Designing a nanobody against a PqqD family chaperone

The nanobody covers a mostly helical surface of its target, a PqqD family peptide modification chaperone from Sphingomonadales, where nonpolar side chains lie among charged and polar ones. All structures here are computed, so every effect on binding is a prediction rather than a measurement.

Target sequence: MDKNAKVETSDDVVSRSVGGEAVLLNLSSGTYFGLNEVGSAIWELLDKQSLNLAGICDQIEEEFDVTRDQLESDVAALVEKLLENDLLITSSDA

Starting nanobody: QVQLQESGGGLVQAGGSLRLSCAASGRPVSRYAMGWFRQAPGKEREFVAAITGLLGVTYDADSVKGRFAISRDNAKNTVYLQMNSLKPEDTAVYYCAAGVRFSGPGLAEEFEYWGQGTQVTVSS

Numbering runs sequentially along each chain, without an antibody scheme. Target residues are marked as such, and all others belong to the binder, whose binding loops are CDR1, CDR2 and CDR3. Each trial modifies the best design so far, called the template, which changes only when a variant improves on it.

Trial 1 makes three CDR2 replacements, T52N, L54F and V57I. Thr52 hydrogen-bonds to target Asp74, Leu54 lies against target Val38, Val66 and Leu71, and Val57 meets target Ala77, Leu78 and Lys81. This binder is predicted to be much weaker than the template. No reliable pose emerges; crowding by larger side chains is one possible cause.

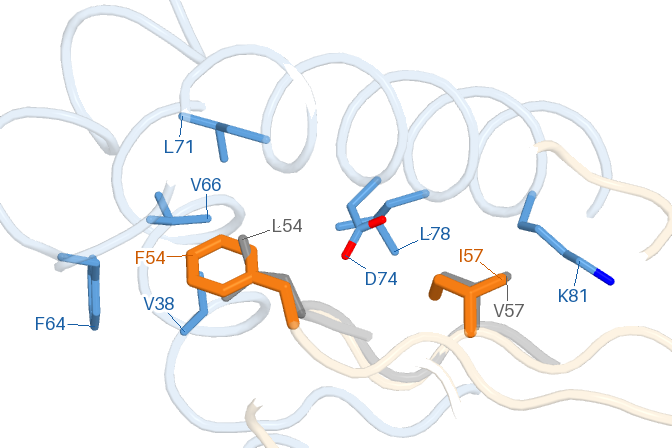
L54F and V57I near target Val38, Leu71 and Leu78, with old side chains gray, new ones orange and target residues blue. Only one of the repeated predictions is pictured each time, with dashes for its possible hydrogen bonds; a bond that most other predictions lack is treated as absent in the text.

Trial 2 combines S30N, Y59S and F102L. Ser30 in CDR1 and Phe102 in CDR3 make backbone hydrogen bonds to target Gln70 and Ser73 respectively, while Tyr59 in CDR2 rests on target Lys81. With these replacements, the binder's hold is expected to loosen. Both bonds survive, but Ser59 hardly reaches the lysine, so lost packing may contribute.

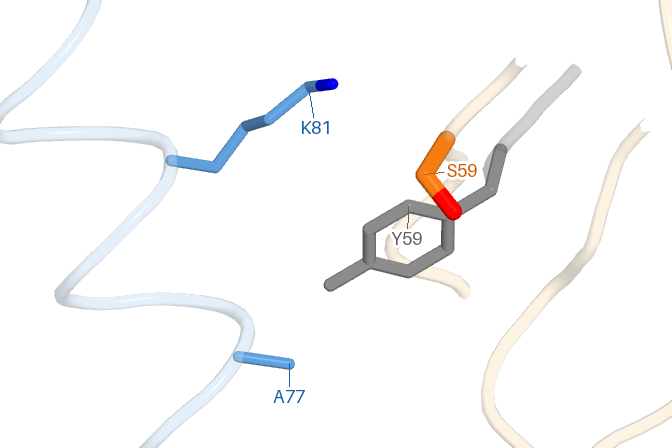
Y59S beside target Ala77 and Lys81.

Trial 3 pairs T52G with L54I, at two positions that hydrogen-bond to target Asp74. The prediction flags an affinity loss. The binder's placement is uncertain, although glycine necessarily gives up threonine's hydroxyl.

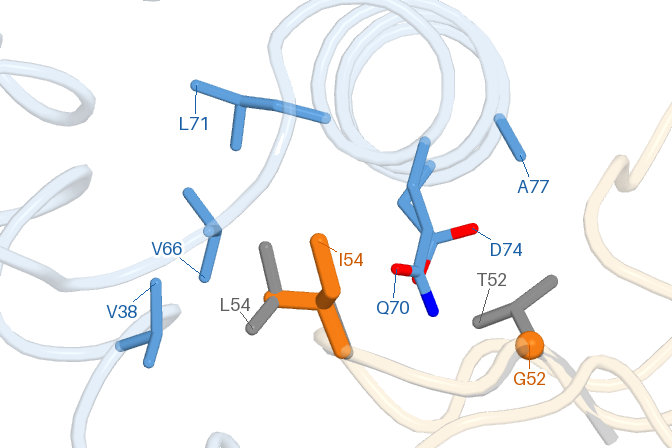
L54I and T52G near target Val38 and Asp74.

Trial 4 introduces S30G and G56P. Ser30 bonds to target Gln70, and Gly56 in CDR2 grazes target Asn36 and Asp74. The variant is a far weaker predicted binder. It finds no dependable pose, perhaps because proline restricts a loop that needs glycine's freedom.

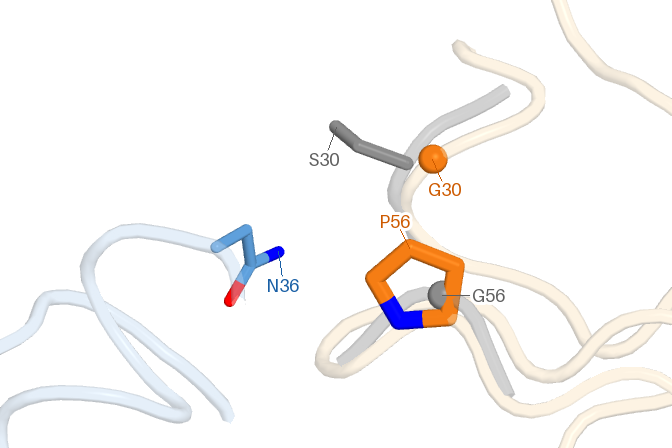
G56P and S30G, with target Asn36.

Trial 5 makes R31L and L55I. Arg31 in CDR1 brushes target Gln70, while Leu55 in CDR2 sits among target Val38, Ile42, Val75 and Leu78. Given this pair, the modelled grip loosens. Yet Ile55 keeps that packing and adds a backbone hydrogen bond to target Asn36, and Leu31 adds one to target Gln70. These contacts do not explain the loss.

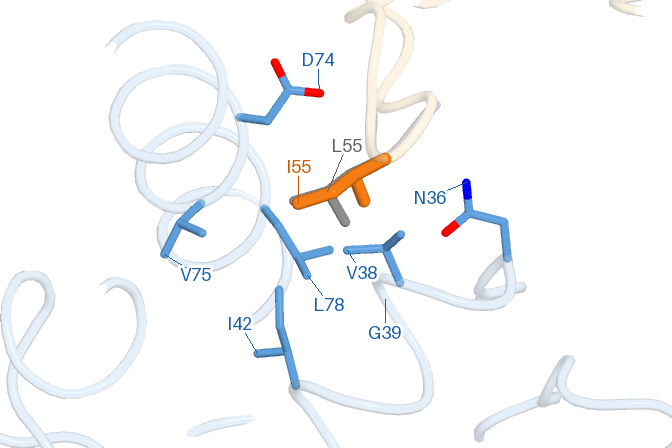
L55I among target Val38, Ile42, Val75 and Leu78.

Trial 6 combines R31Y, L54W and L55G, changing the lightly engaged arginine and both leucines that contact target Val38. A large affinity loss is predicted, and the pose is unresolved. Tryptophan may be too bulky, while glycine would leave the nonpolar patch uncovered.

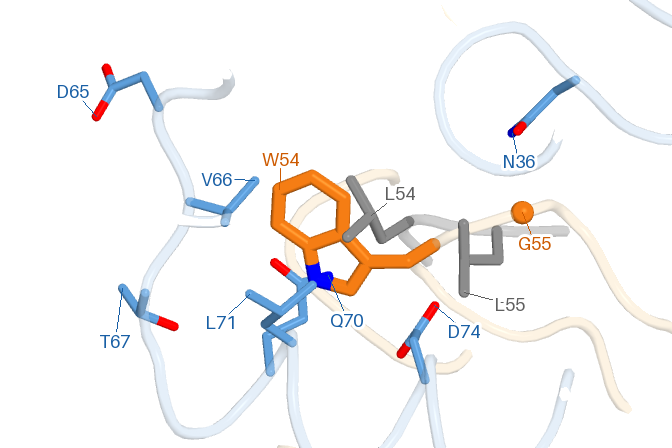
L54W and L55G laid onto the earlier pose, near target Val66, Leu71 and Asp74.

Trial 7 pairs R31Y, at the edge near target Gln70, with V57M, where valine contacts target Ala77, Leu78 and Lys81. This binder is computed to be much weaker. Without a trustworthy pose, neither replacement can be singled out.

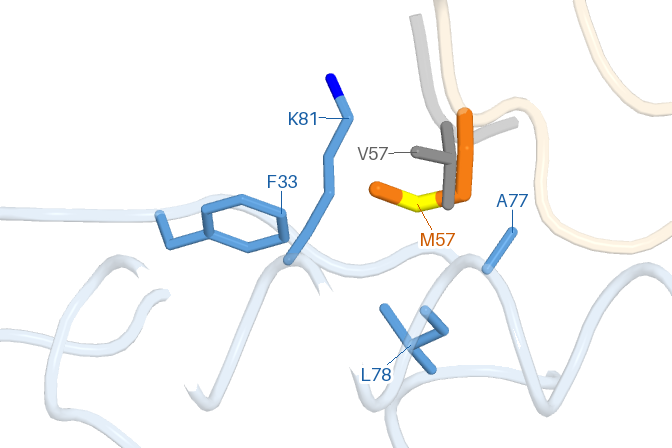
V57M near target Phe33, Ala77, Leu78 and Lys81.

Trial 8 makes R31Q and Y59R, replacing the arginine skimming target Gln70 and the ring resting on target Lys81. With both present, the hold is predicted to tighten, and this becomes the template. Gln31 remains peripheral. Arg59 forms a salt bridge with target Glu84, which may outweigh repulsion from the nearby lysine.

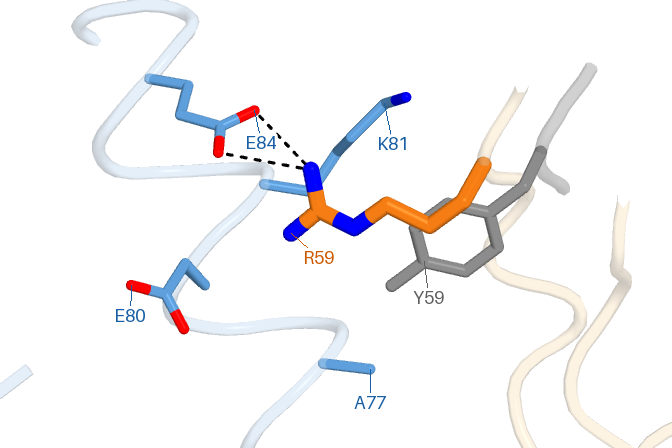
Y59R near target Glu80, Lys81 and Glu84.

Trial 9 tries L55F and V57L, enlarging two side chains that both contact target Leu78. The calculation points to lower affinity. Phe55 additionally reaches target Gly39, but positions 52 and 55 lose hydrogen bonds to target Asp74. Leu57 misses target Lys81, and Leu54 loses packing on target Val66 and Gln70. The added bulk may shift the loop.

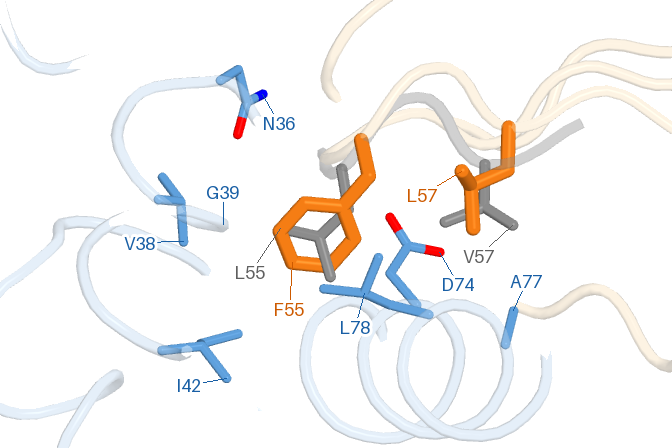
L55F and V57L near target Gly39, Ile42 and Leu78.

Trial 10 pairs L55F, on the nonpolar patch, with R101N in CDR3, where Arg101 forms a salt bridge with target Asp69. The predicted binder is much weaker than the template and has no settled pose. Neutral asparagine cannot preserve the charge pair, a plausible part of the cost.

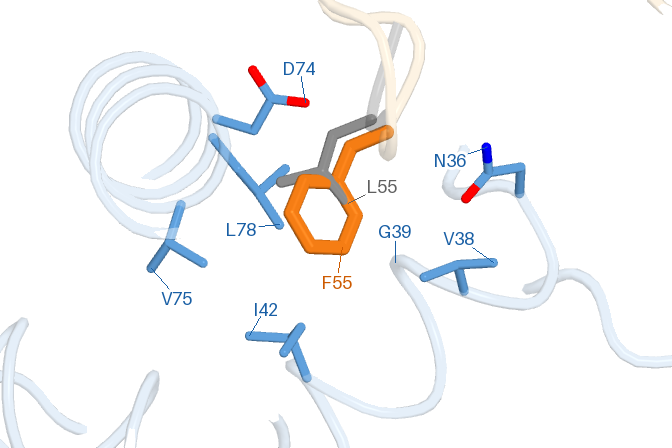
L55F among target Val38, Ile42 and Val75.

Trial 11 combines L55F, V57L and G106F. Leu55 and Val57 share target Leu78, whereas Gly106 in CDR3 has no lasting target contact. Provided all three are present, the hold is expected to tighten, and they enter the template. Phe55 reaches target Gly39, Val100 and Arg101 lean on target Asp69, and Arg101 gains a salt bridge to target Glu72. Losses include the Thr52 hydrogen bond and the Arg59 bridge. Only G106F distinguishes this from trial 9, yet Phe106 makes no steady contact either. Its benefit is presumably indirect, perhaps through the shape of CDR3.

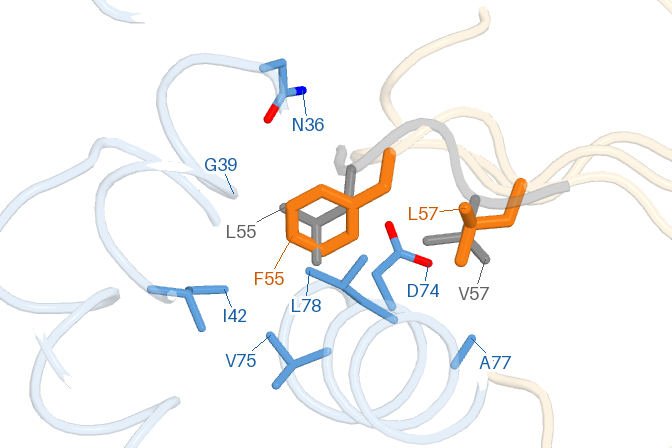
L55F and V57L near target Gly39, Val75 and Ala77.

Trial 12 makes Y32R, L54F and L57V. Tyr32 in CDR1 grazes target Gln70, Leu54 contacts target Val38, Val66 and Asp74, and Leu57 covers target Ala77 and Leu78. The prediction flags a large affinity loss, with no clear pose. Aromatics at position 54 again look unsuitable, though none has been tried alone.

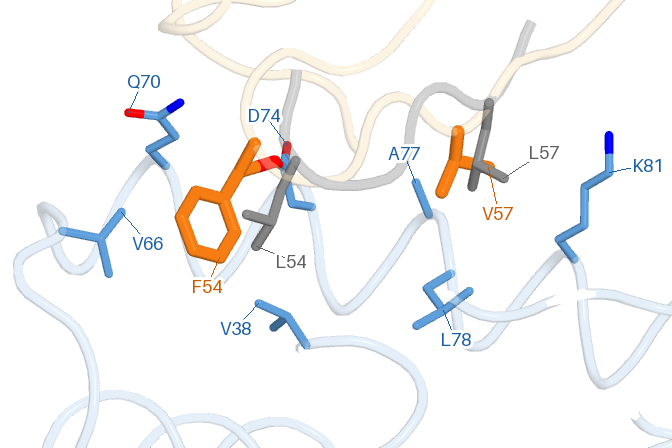
L54F and L57V near target Val38, Val66 and Leu78.

Trial 13 introduces F55G, R101H and F102S. Phe55 covers the nonpolar patch, Arg101 pairs with target Asp69 and Glu72, and Phe102 lies along target Ser73, Asp74 and Ala77. This binder is modelled as far weaker and cannot be placed reliably. Removing two rings and a positive charge probably strips support from both loops.

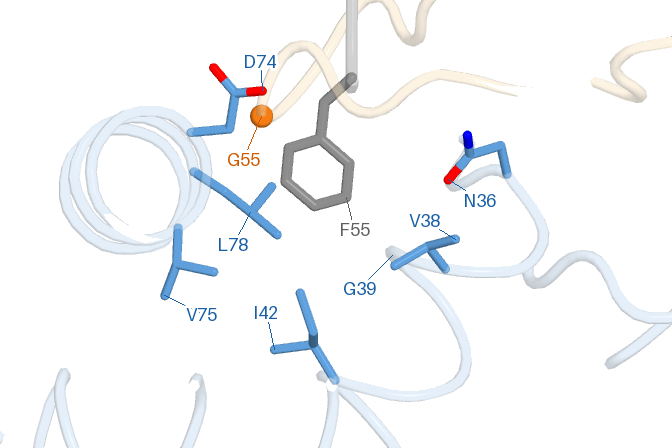
F55G beside target Val38, Ile42 and Leu78.

Trial 14 makes G53A, L57A and F102L. Gly53 in CDR2 skims target Gln70 and Asp74, while Leu57 and Phe102 both contact target Ala77. With these changes, the predicted hold loosens sharply. The pose is uncertain, but smaller side chains at 57 and 102 may cover the helix poorly.

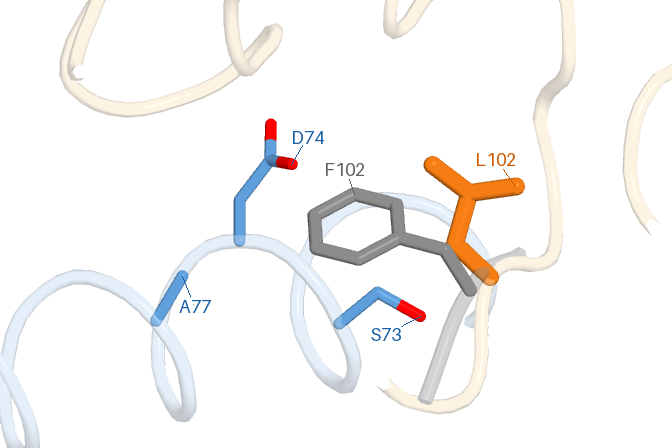
F102L laid onto the earlier pose, beside target Ser73, Asp74 and Ala77.

Trial 15 pairs R59Y with F102Y. Arg59 now lacks a steady partner, and Phe102 lies along target Ser73, Asp74 and Ala77. An affinity gain is predicted, and both replacements join the template. Tyr59 again rests on target Lys81. Tyr102 adds hydrogen bonds to target Asp74 and the backbone of target Ser73, and Val100 gains a backbone bond to that serine. A ring bearing a hydroxyl seems suited to this partly polar surface, although either replacement could supply the gain.

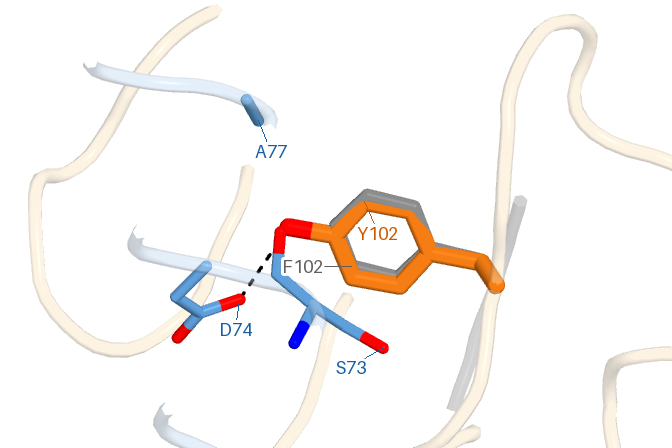
F102Y beside target Ser73, Asp74 and Ala77.

Trial 16 combines Q31R, V100E and R101L. Gln31 brushes target Gln70, Val100 contacts target Asp69, Gln70 and Ser73, and Arg101 bridges target Asp69 and Glu72. The variant is a much weaker predicted binder. Glu100 and Leu101 make no steady contacts, and hydrogen bonds from Ser30 to target Gln70 and Tyr102 to target Ser73 disappear. Making CDR3 more negative probably disfavors its approach to this acidic stretch.

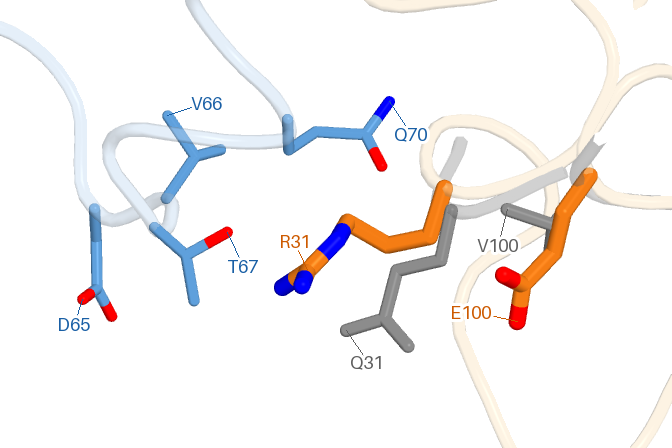
V100E and Q31R near target Asp65, Val66 and Gln70, with the old binder laid onto the new pose.

Trial 17 makes R101L and Y102F, where arginine supplies two salt bridges and tyrosine bonds to target Ser73 and Asp74. The calculation flags a large affinity loss and yields no convincing pose. Since earlier templates accommodate Phe102, losing the charge is the likelier main cause.

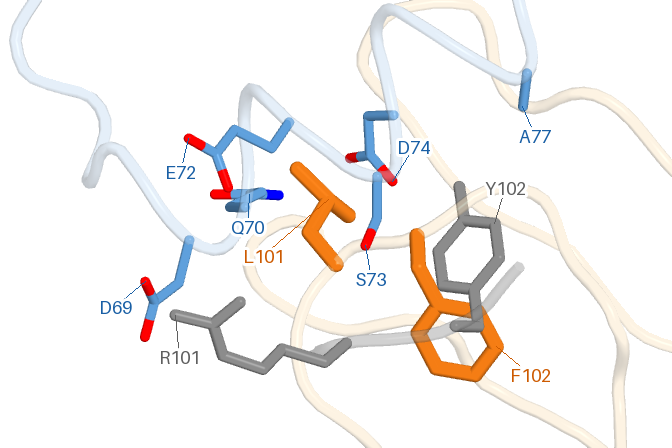
Y102F and R101L laid onto the earlier pose, near target Asp69, Glu72 and Asp74.

Trial 18 introduces S30T, L54T and R101K. Ser30 bonds to target Gln70, Leu54 contacts target Val38, Val66 and Asp74, and Arg101 pairs with target Asp69 and Glu72. With these present, the grip is expected to stay about the same, so the template is retained. Thr30 keeps its backbone bond, Thr54 trades packing on target Val66 for hydrogen bonds to target Gln70 and Asp74, and Lys101 bridges only target Asp69. Gains and losses may cancel.

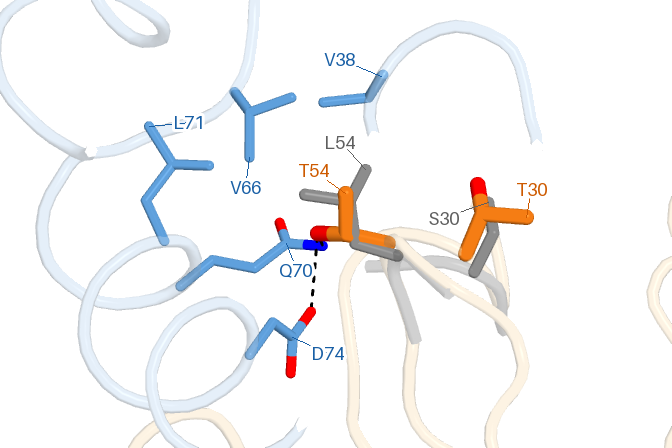
L54T and S30T near target Val38, Gln70 and Asp74.

The best design is therefore that of trial 15. It carries R31Q, L55F, V57L, F102Y and G106F, and is predicted to bind far better than the start, with a confidently modelled interface.

Final nanobody: QVQLQESGGGLVQAGGSLRLSCAASGRPVSQYAMGWFRQAPGKEREFVAAITGLFGLTYDADSVKGRFAISRDNAKNTVYLQMNSLKPEDTAVYYCAAGVRYSGPFLAEEFEYWGQGTQVTVSS

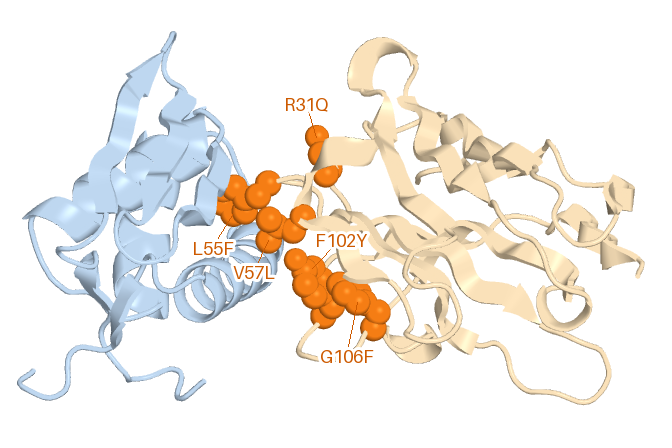
The final complex, with the target pale blue, the binder pale orange and side chains differing from the start as orange spheres.

The predictions favor a binder that covers the nonpolar patch with CDR2 and meets the acidic stretch with CDR3. In CDR2, that means hydrophobic side chains at 55 and 57 around target Leu78, with phenylalanine and leucine preferred when Phe106 accompanies them. Position 54 suits a modest side chain, leucine or apparently threonine, with backbone bonds to target Asn36 and Asp74. Ser30 and Tyr59 support the edges at target Gln70 and Lys81.

In CDR3, the predictions favor Val100 against the helix, a positive charge at 101 facing target Asp69 and Glu72, and tyrosine at 102 bonding to target Ser73 and Asp74. They disfavor designs with aromatics at 54, glycine at 55, proline at 56, glutamate at 100, a neutral residue at 101 or no ring at 102, though each of these warnings rests on replacements made in combination.